Client: The target is a host attachment protein from Gammaproteobacteria.

Its sequence is: MSRYWVVAADASYARIFARDKKFSPLVEVETLAHPESRLHRQDLASDKPGRLFESYASSRSEAEEPTDPKVREAQAFARQVAETLEVGRNQGKFQELIIVADPKFLGLLRKALDAETRGKVVHAVDKNLARESVEVITHTVDEML

The starting minibinder is: MSLYEAYFETLAVFFKQQGYTYDQIKDVWEYFSPEILELIKGQKEIDFKVLDEIEDMMMEELKKRQ

Folding the sequences together gives this model.
């Protein structure tokens, strides 16, 4: 069990760290990545009228693709991150939660968390540090203490 | 990005998912700007309880304007 979990995340990548007590080193305990193999709006946008699009002119791709798949994929990842945090809370792995994420993903994660896990959040930092070094993440978190 | 702007961006994601346009969200946000500035006064980070309060204010007003 650790006092803190620290989540550094964006819409496609999340790293979860444990910290035993205030100012202890962050130890990475989980890494989550959103599946890259799923179709994205970018891939479909490069699919201007052509051979492939003509062969798919039936309803298949439109029936499978909502109007804003990038937001839907980010929401799905936020639920995955939230579920991981909820499991950790249920298992007693942390007492307090610190979230470091850009505002848009922070908003998605906030809505995805259940009330009990949301209540563990003691700091929310509006910065995308998901791909930064542990030293940068640590420095940012320590500035909030 | 200022804390005021961070609160807007965080909340706007939710309202866009509810089907409101950017202009609808922006208009209501600006309508409540004095109250929002008072609620976030002195903060250095986002507070989920304050987000909930602002969300409730905005949701009520957005529904009234429909």
């Amino acid at each position: 069990m650790s006092r803190y979990w620290v989540v550094a995340a964006d819409a496609s990548y999340a790293r979860i760290f444990a910290r035993d007590k205030k100012f202890s080193p962050l130890v990475e305990v989980e890494t989550l990545a959103h599946p890259e193999s799923r179709l994205h709006r970018q891939d479909l946008a490069s699919d201007k009228p052509g051979r492939l699009f003509e062969s798919y002119a039936s309803s298949r791709s439109e029936a499978e693709e909502p109007t804003d798949p990038k937001v839907r994929e980010a929401q799905a990842f936020a639920r995955q991150v939230a579920e991981t945090l909820e499991v950790g809370r249920n298992q007693g792995k942390f007492q307090e939660l610190i979230i470091v994420a850009d505002p848009k993903f922070l908003g998605l994660l906030r809505k995805a968390l259940d009330a009990e896990t949301r209540g563990k959040v003691v700091h929310a930092v509006d910065k995308n540090l998901a791909r930064e070094s542990v030293e940068v993440i640590t420095h940012t978190v320590d500035e909030m203490l | 990005m200022s804390l005021y702007e961070a609160y807007f961006e965080t909340l706007a994601v939710f309202f866009k998912q509810q089907g409101y346009t950017y202009d609808q969200i922006k208009d209501v946000w600006e309508y409540f700007s004095p109250e929002i500035l008072e609620l976030i006064k002195g903060q250095k980070e986002i507070d989920f309880k304050v987000l909930d309060e602002i969300e409730d204010m905005m949701m009520e007003e957005l529904k009234k304007r429909q």

Consultant: Every structure and outcome here is a computed prediction, with nothing measured.

Client: What happens with T10E in the binder?

Consultant: T10, in the first helix, hydrogen-bonds to the backbone of target P103. The variant scores far below the starting design and has no reliable placement on the target. Glutamate is longer and lacks the hydroxyl that can donate this bond, which may explain the drop.

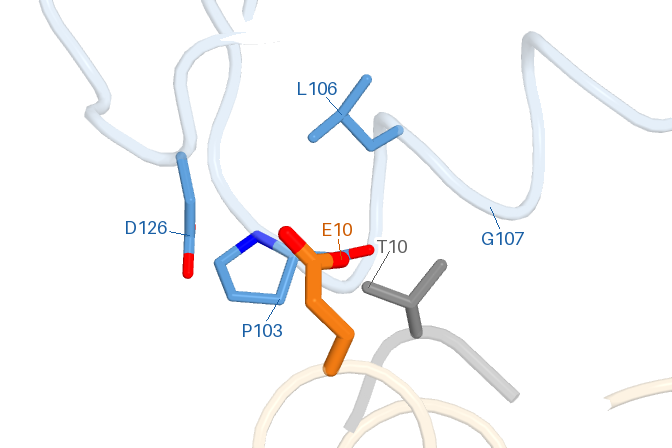
T10E near target P103, L106, G107 and D126, with the old side chain gray, the new one orange and target residues blue. These views use one predicted model apiece and draw its polar contacts as dashes; only those that persist from model to model count as bonds in the text.

Client: And F48W?

Consultant: F48, in the binder's third helix, nestles among target L106, R110, R118, V121 and A124. Tryptophan comes out far behind in the prediction, leaving the binder's position uncertain. Its double ring is probably too bulky for this pocket.

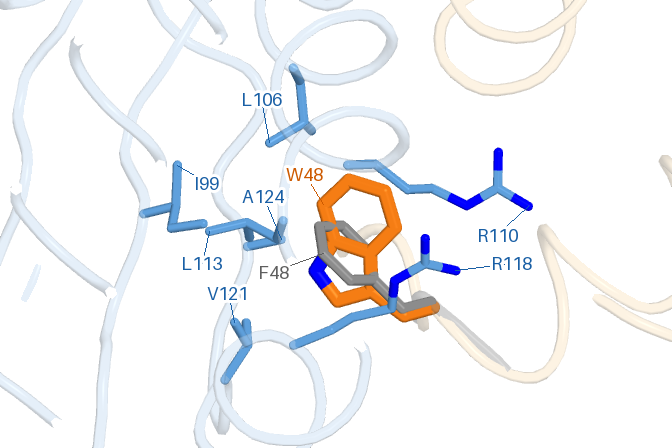
F48W overlaid on the earlier pose, among target I99, L106, R110, L113, R118, V121 and A124.

Client: How does T10D fare?

Consultant: This puts a shorter acid in place of the threonine bonded to target P103. It also lands far below the start, with no dependable pose. Glutamate's length therefore seems an incomplete explanation, since neither charged side chain can donate a hydrogen bond to a backbone carbonyl.

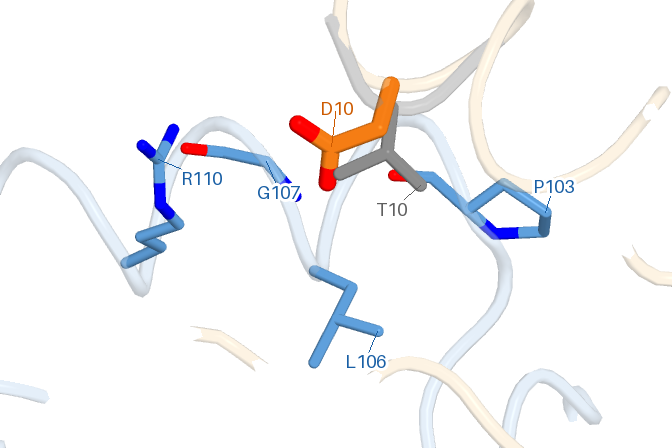
T10D overlaid on the earlier pose, beside target P103, L106, G107 and R110.

Client: What about T10N?

Consultant: A neutral amide replaces the hydroxyl that meets target P103. The variant falls far behind, and no convincing complex emerges. Asparagine can donate hydrogen bonds, so the site may also require threonine's particular reach and shape.

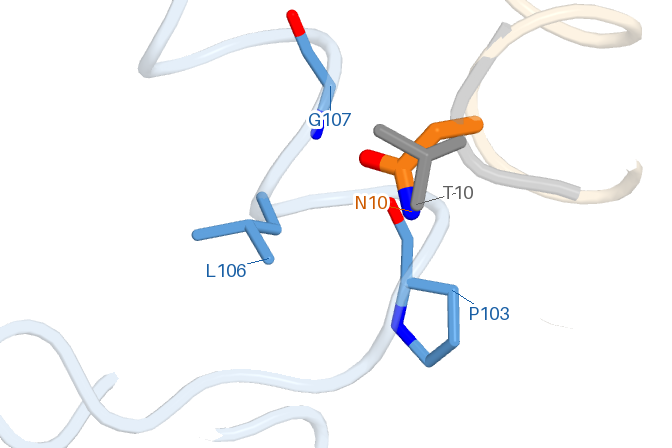
T10N overlaid on the earlier pose, beside target P103, L106 and G107.

Client: And T10I?

Consultant: Isoleucine branches like threonine but is entirely nonpolar where T10 bonds to target P103. It scores far below the start, again without a trustworthy pose. Together, these four substitutions suggest a need for both small size and a well-placed hydroxyl.

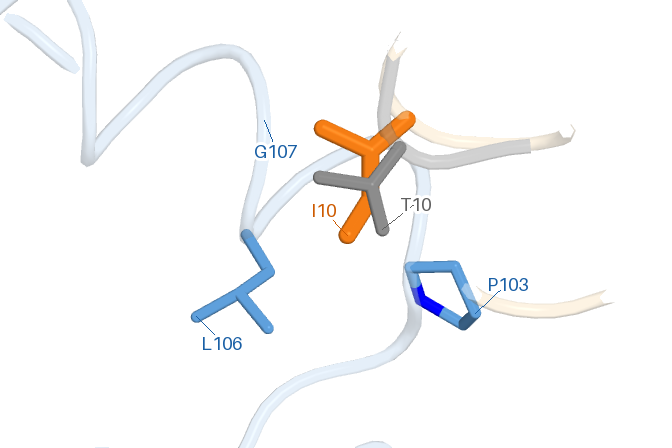
T10I overlaid on the earlier pose, beside target P103, L106 and G107.

Client: What does Q17F do?

Consultant: Q17, in the binder's first helix, hydrogen-bonds to target Q75. The prediction puts this variant far behind and cannot place it with confidence. A rigid ring cannot make that bond and may crowd the neighboring surface.

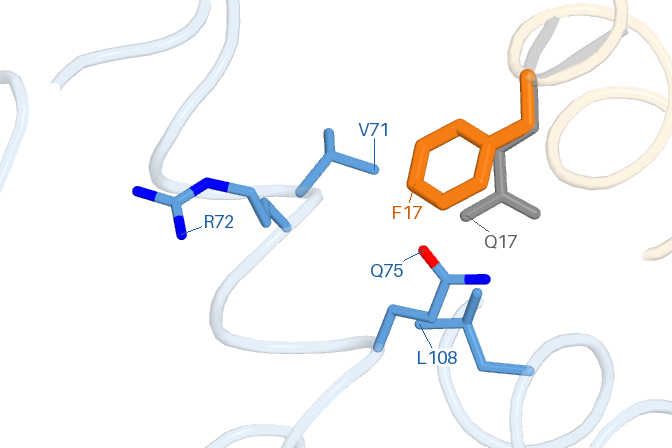
Q17F overlaid on the earlier pose, near target V71, R72, Q75 and L108.

Client: How about D47S?

Consultant: D47 lies in the binder loop just before the third helix and has no steady contact with the target. The variant comes out far ahead and becomes the working design. Serine has no lasting contact either, so contacts don't explain the gain. Removing a charge or changing the loop's conformational preferences might help seat its binder neighbors, I46 and F48.

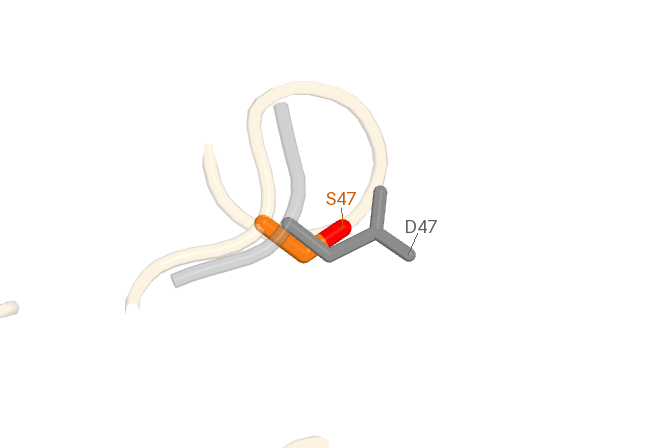
D47S, with no target residue close enough to be drawn.

Client: With S47 in place, what does F48Q do?

Consultant: It exchanges the ring lying between target L106, V121 and their neighbors for a flexible amide. This scores far below the working design, and its docking is unresolved. Glutamine probably fills the largely nonpolar pocket poorly and is costly to remove from water.

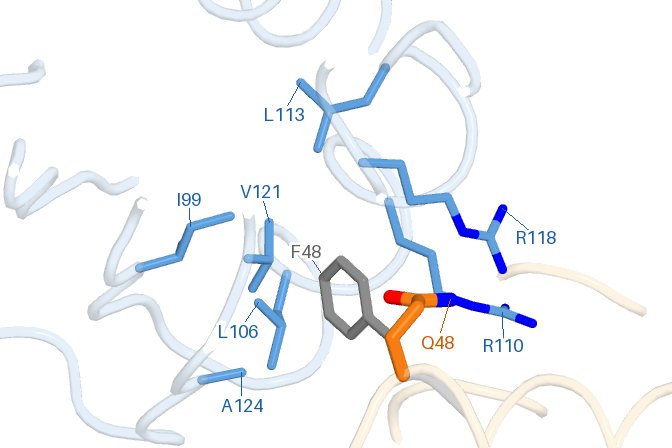
F48Q overlaid on the earlier pose, among target I99, L106, R110, L113, R118, V121 and A124.

Client: And Y22E?

Consultant: Y22, in the binder's second helix, only grazes target E64. The variant scores above the working design, so E22 is carried forward. The glutamate finds no regular partner on the target, leaving the reason unclear. It may simply suit an exposed helical position better than tyrosine does.

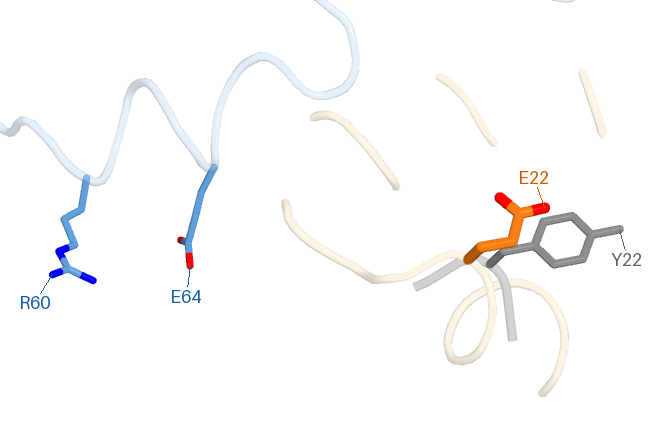
Y22E with target R60 and E64.

Client: What happens with E45S?

Consultant: E45, in the binder's loop, hydrogen-bonds to target H123 and rests against both H123 and M144. Serine comes out ahead and joins the working design. It keeps the hydrogen bond but gives up the packing. Elsewhere, binder T10 gains contact with target L106, while binder I46 loses contact with target D126. Shedding the negative charge may let the binder settle more favorably.

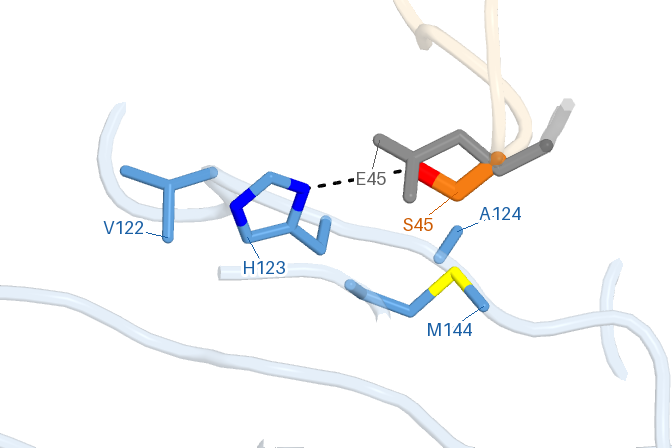
E45S beside target V122, H123, A124 and M144.

Client: How does A6K compare?

Consultant: A6, in the binder's first helix, sits against target D126. Lysine ends up far behind in the prediction, even though it forms a salt bridge with D126 and reaches target P103. Binder T10 loses its contact with target L106, suggesting that the long side chain nudges the helix out of position. An added salt bridge need not repay a disturbed fit.

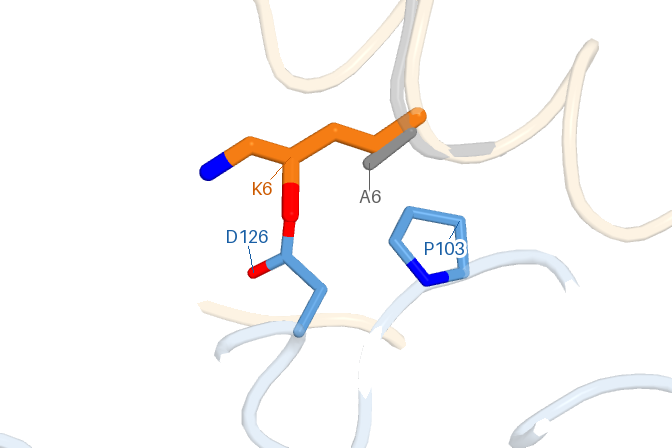
A6K beside target P103 and D126.

Client: What about F48Y?

Consultant: In the working design, F48 touches target I99, L106, R110, R118, V121 and A124. Tyrosine scores below it. The ring keeps most of those contacts and its hydroxyl bonds to the backbone of target L106, but the R118 contact disappears and binder I46 comes away from L106. Accommodating the hydroxyl probably shifts the ring and the adjacent loop.

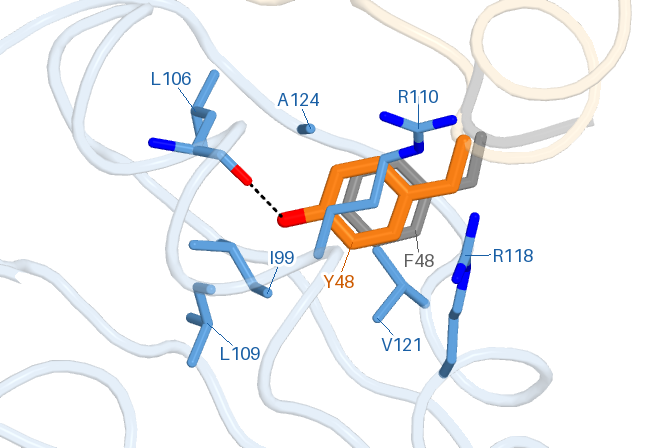
F48Y among target I99, L106, L109, R110, R118, V121 and A124.

Client: And M1K?

Consultant: M1, at the binder's amino terminus, leans on target P103. This variant comes out behind. Lysine merely brushes target P103 and D126, and binder I46 loses touch with target L106. Methionine's nonpolar chain is plausibly a better cover for the proline ring.

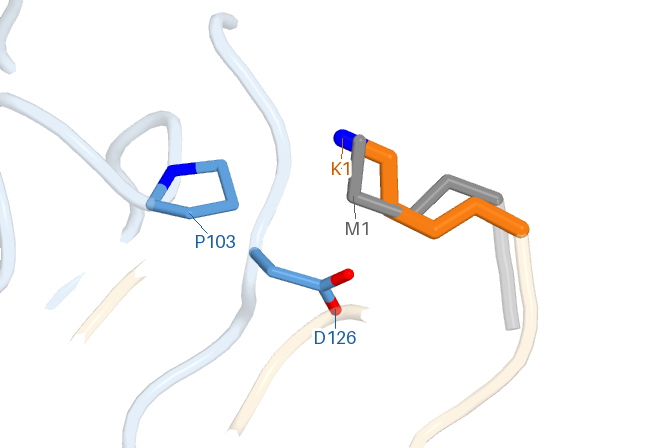
M1K near target P103 and D126.

Client: What does I46K do?

Consultant: I46, in the binder's loop, lies against target L106 and A124, and its backbone hydrogen-bonds to that of A124, on a target strand. With lysine, the design drops far below the working one and has no credible bound arrangement. Burying a charge beside L106 is probably costly and may disrupt the backbone pairing too.

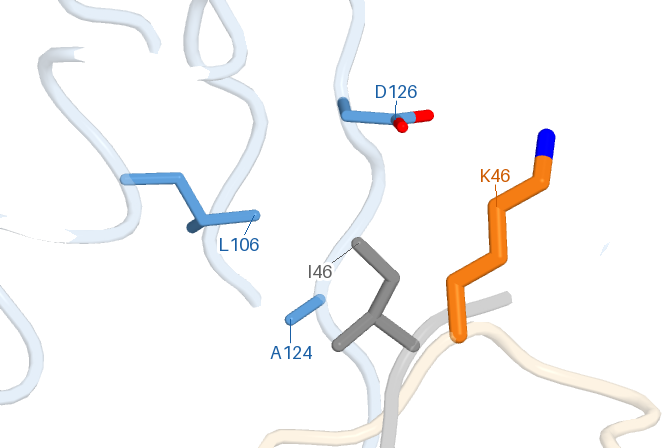
I46K near target L106, A124 and D126.

Client: How does F14V+S45M fare?

Consultant: F14, in the binder's first helix, contacts target K111, while binder S45 hydrogen-bonds to target H123. The pair comes out ahead, and both enter the working design. V14 still touches K111, and M45 trades the hydrogen bond for packing against target H123 and M144. Binder V13 also gains contact with target G107, and binder Q17 with target V71. The first helix may be sitting closer, though this variant alone cannot separate the two substitutions.

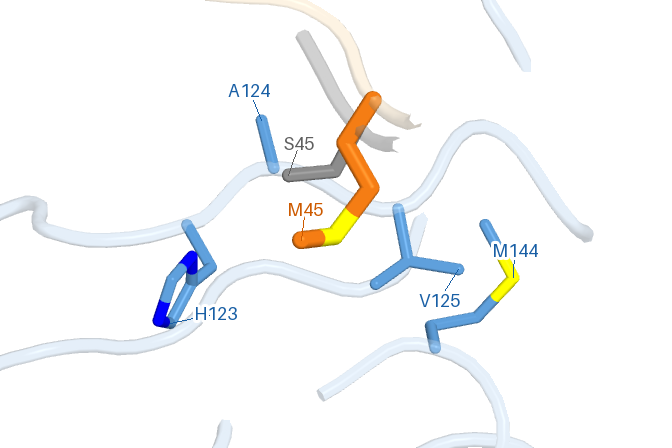
S45M beside target H123, A124, V125 and M144.

Client: What if M45S follows, with V14 kept?

Consultant: That removes the methionine lying against target H123 and M144. The prediction is about level, and the working design keeps M45. Serine regains the hydrogen bond to H123, so either interaction appears adequate. This points to F14V as the likely source of the pair's gain.

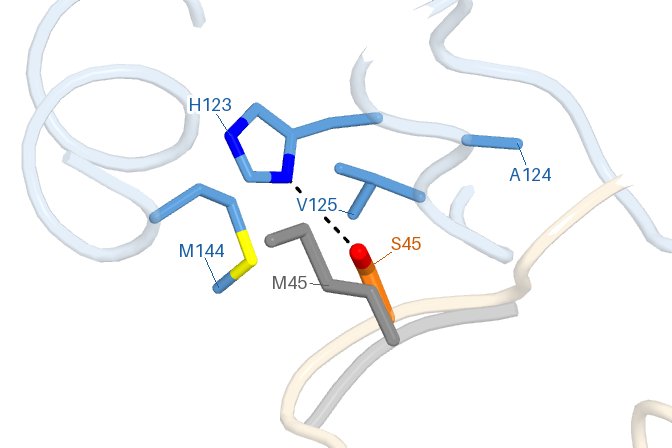
M45S beside target H123, A124, V125 and M144.

Client: And L11V+L51Y?

Consultant: L11, in the binder's first helix, skims target R110, and L51, in its third, rests against the same residue. The variant scores far below the working design. V11 has no persistent target contact, while Y51 touches target G107 as well as R110. Binder T10 loses its bond to target P103, and binder V13 loses contact with G107. Tyrosine may wedge the first helix away, or valine may alter the binder's own packing, but neither is tested alone.

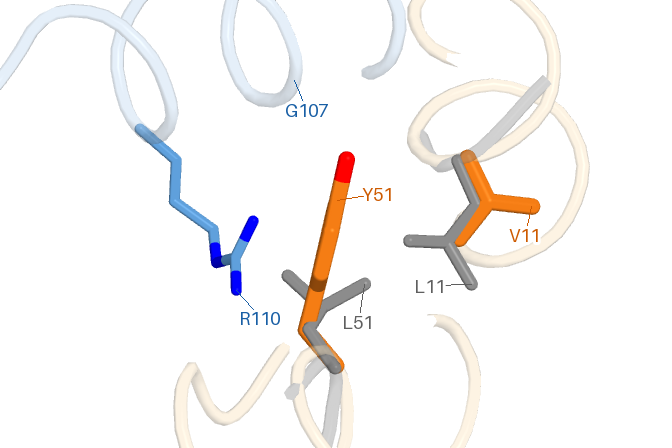
L11V+L51Y near target G107 and R110.

Client: What about M45E?

Consultant: This returns the starting residue to the spot where methionine meets target H123 and M144. It comes out far behind. Glutamate touches both and hydrogen-bonds to H123, yet binder T10 parts from target L106. Since serine and methionine both score above glutamate here, its charge is a likelier problem than its length.

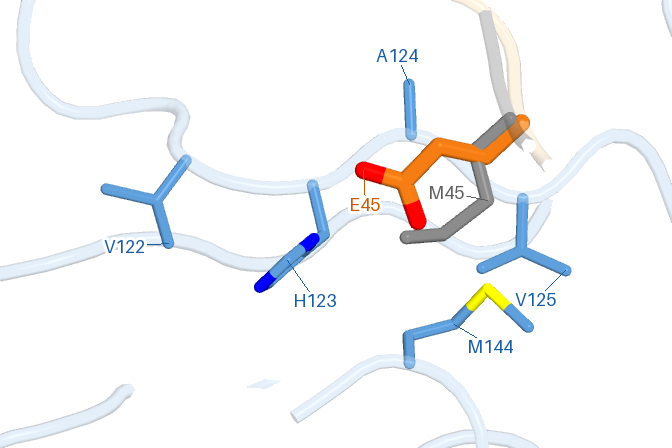
M45E beside target V122, H123, A124, V125 and M144.

Client: How does V13Y+I46T compare?

Consultant: V13, in the binder's first helix, fits against target K104, G107 and L108, while binder I46 contacts target L106 and A124. The pair scores below the working design. Y13 keeps K104 and L108 but loses G107. T46 retains the L106 contact and the backbone bond to A124, and adds a hydrogen bond to target D126, but no longer packs against A124. Binder T10 also loses L106. Extra bulk at 13, less nonpolar surface at 46, or both could be responsible.

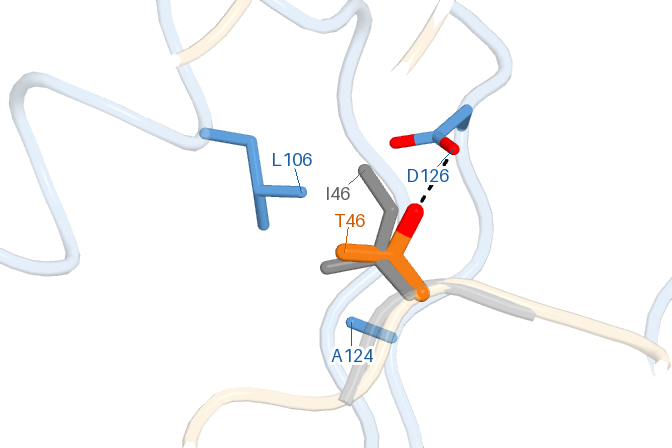
I46T near target L106, A124 and D126.

Client: Which design stands highest overall?

Consultant: The working design, carrying F14V+Y22E+E45M+D47S, scores far above the start and has a confidently predicted interface.

Its sequence is: MSLYEAYFETLAVVFKQQGYTEDQIKDVWEYFSPEILELIKGQKMISFKVLDEIEDMMMEELKKRQ

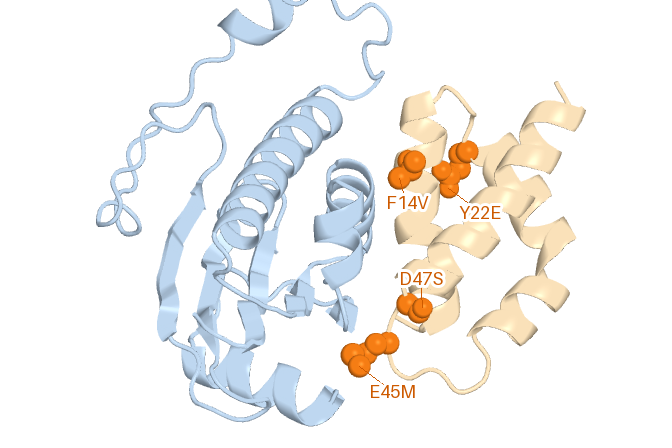
The whole final complex, with the target pale blue, the binder pale orange and side chains that differ from the start as orange spheres.

Client: What does this target want from a binder?

Consultant: The predictions favor a close fit against the target helix running through P103 to K111 and the strand around A124. On the binder, they favor threonine at 10 to bond with the target's P103 backbone, phenylalanine at 48 to fill the pocket by target L106 and V121, and nonpolar isoleucine at 46, where the backbone pairs with target A124.

Along the first helix, compact side chains at 6, 14 and possibly 13 look preferable, with glutamine at 17 and methionine at the amino terminus. Binder position 45 accepts neutral serine or methionine, while S47 and E22 help without steady target contacts. Binder D52 forms modelled salt bridges with target R110 and R118, and binder E55 with target R110 and K111, although no variant tests their importance.

The predictions argue against replacing T10, making residue 48 larger or more polar, putting an acid at 45, placing lysine at 1, 6 or 46, or using phenylalanine at 17. They favor preserving the fit around binder T10, I46 and F48 over adding a hydrogen bond or salt bridge that disturbs it.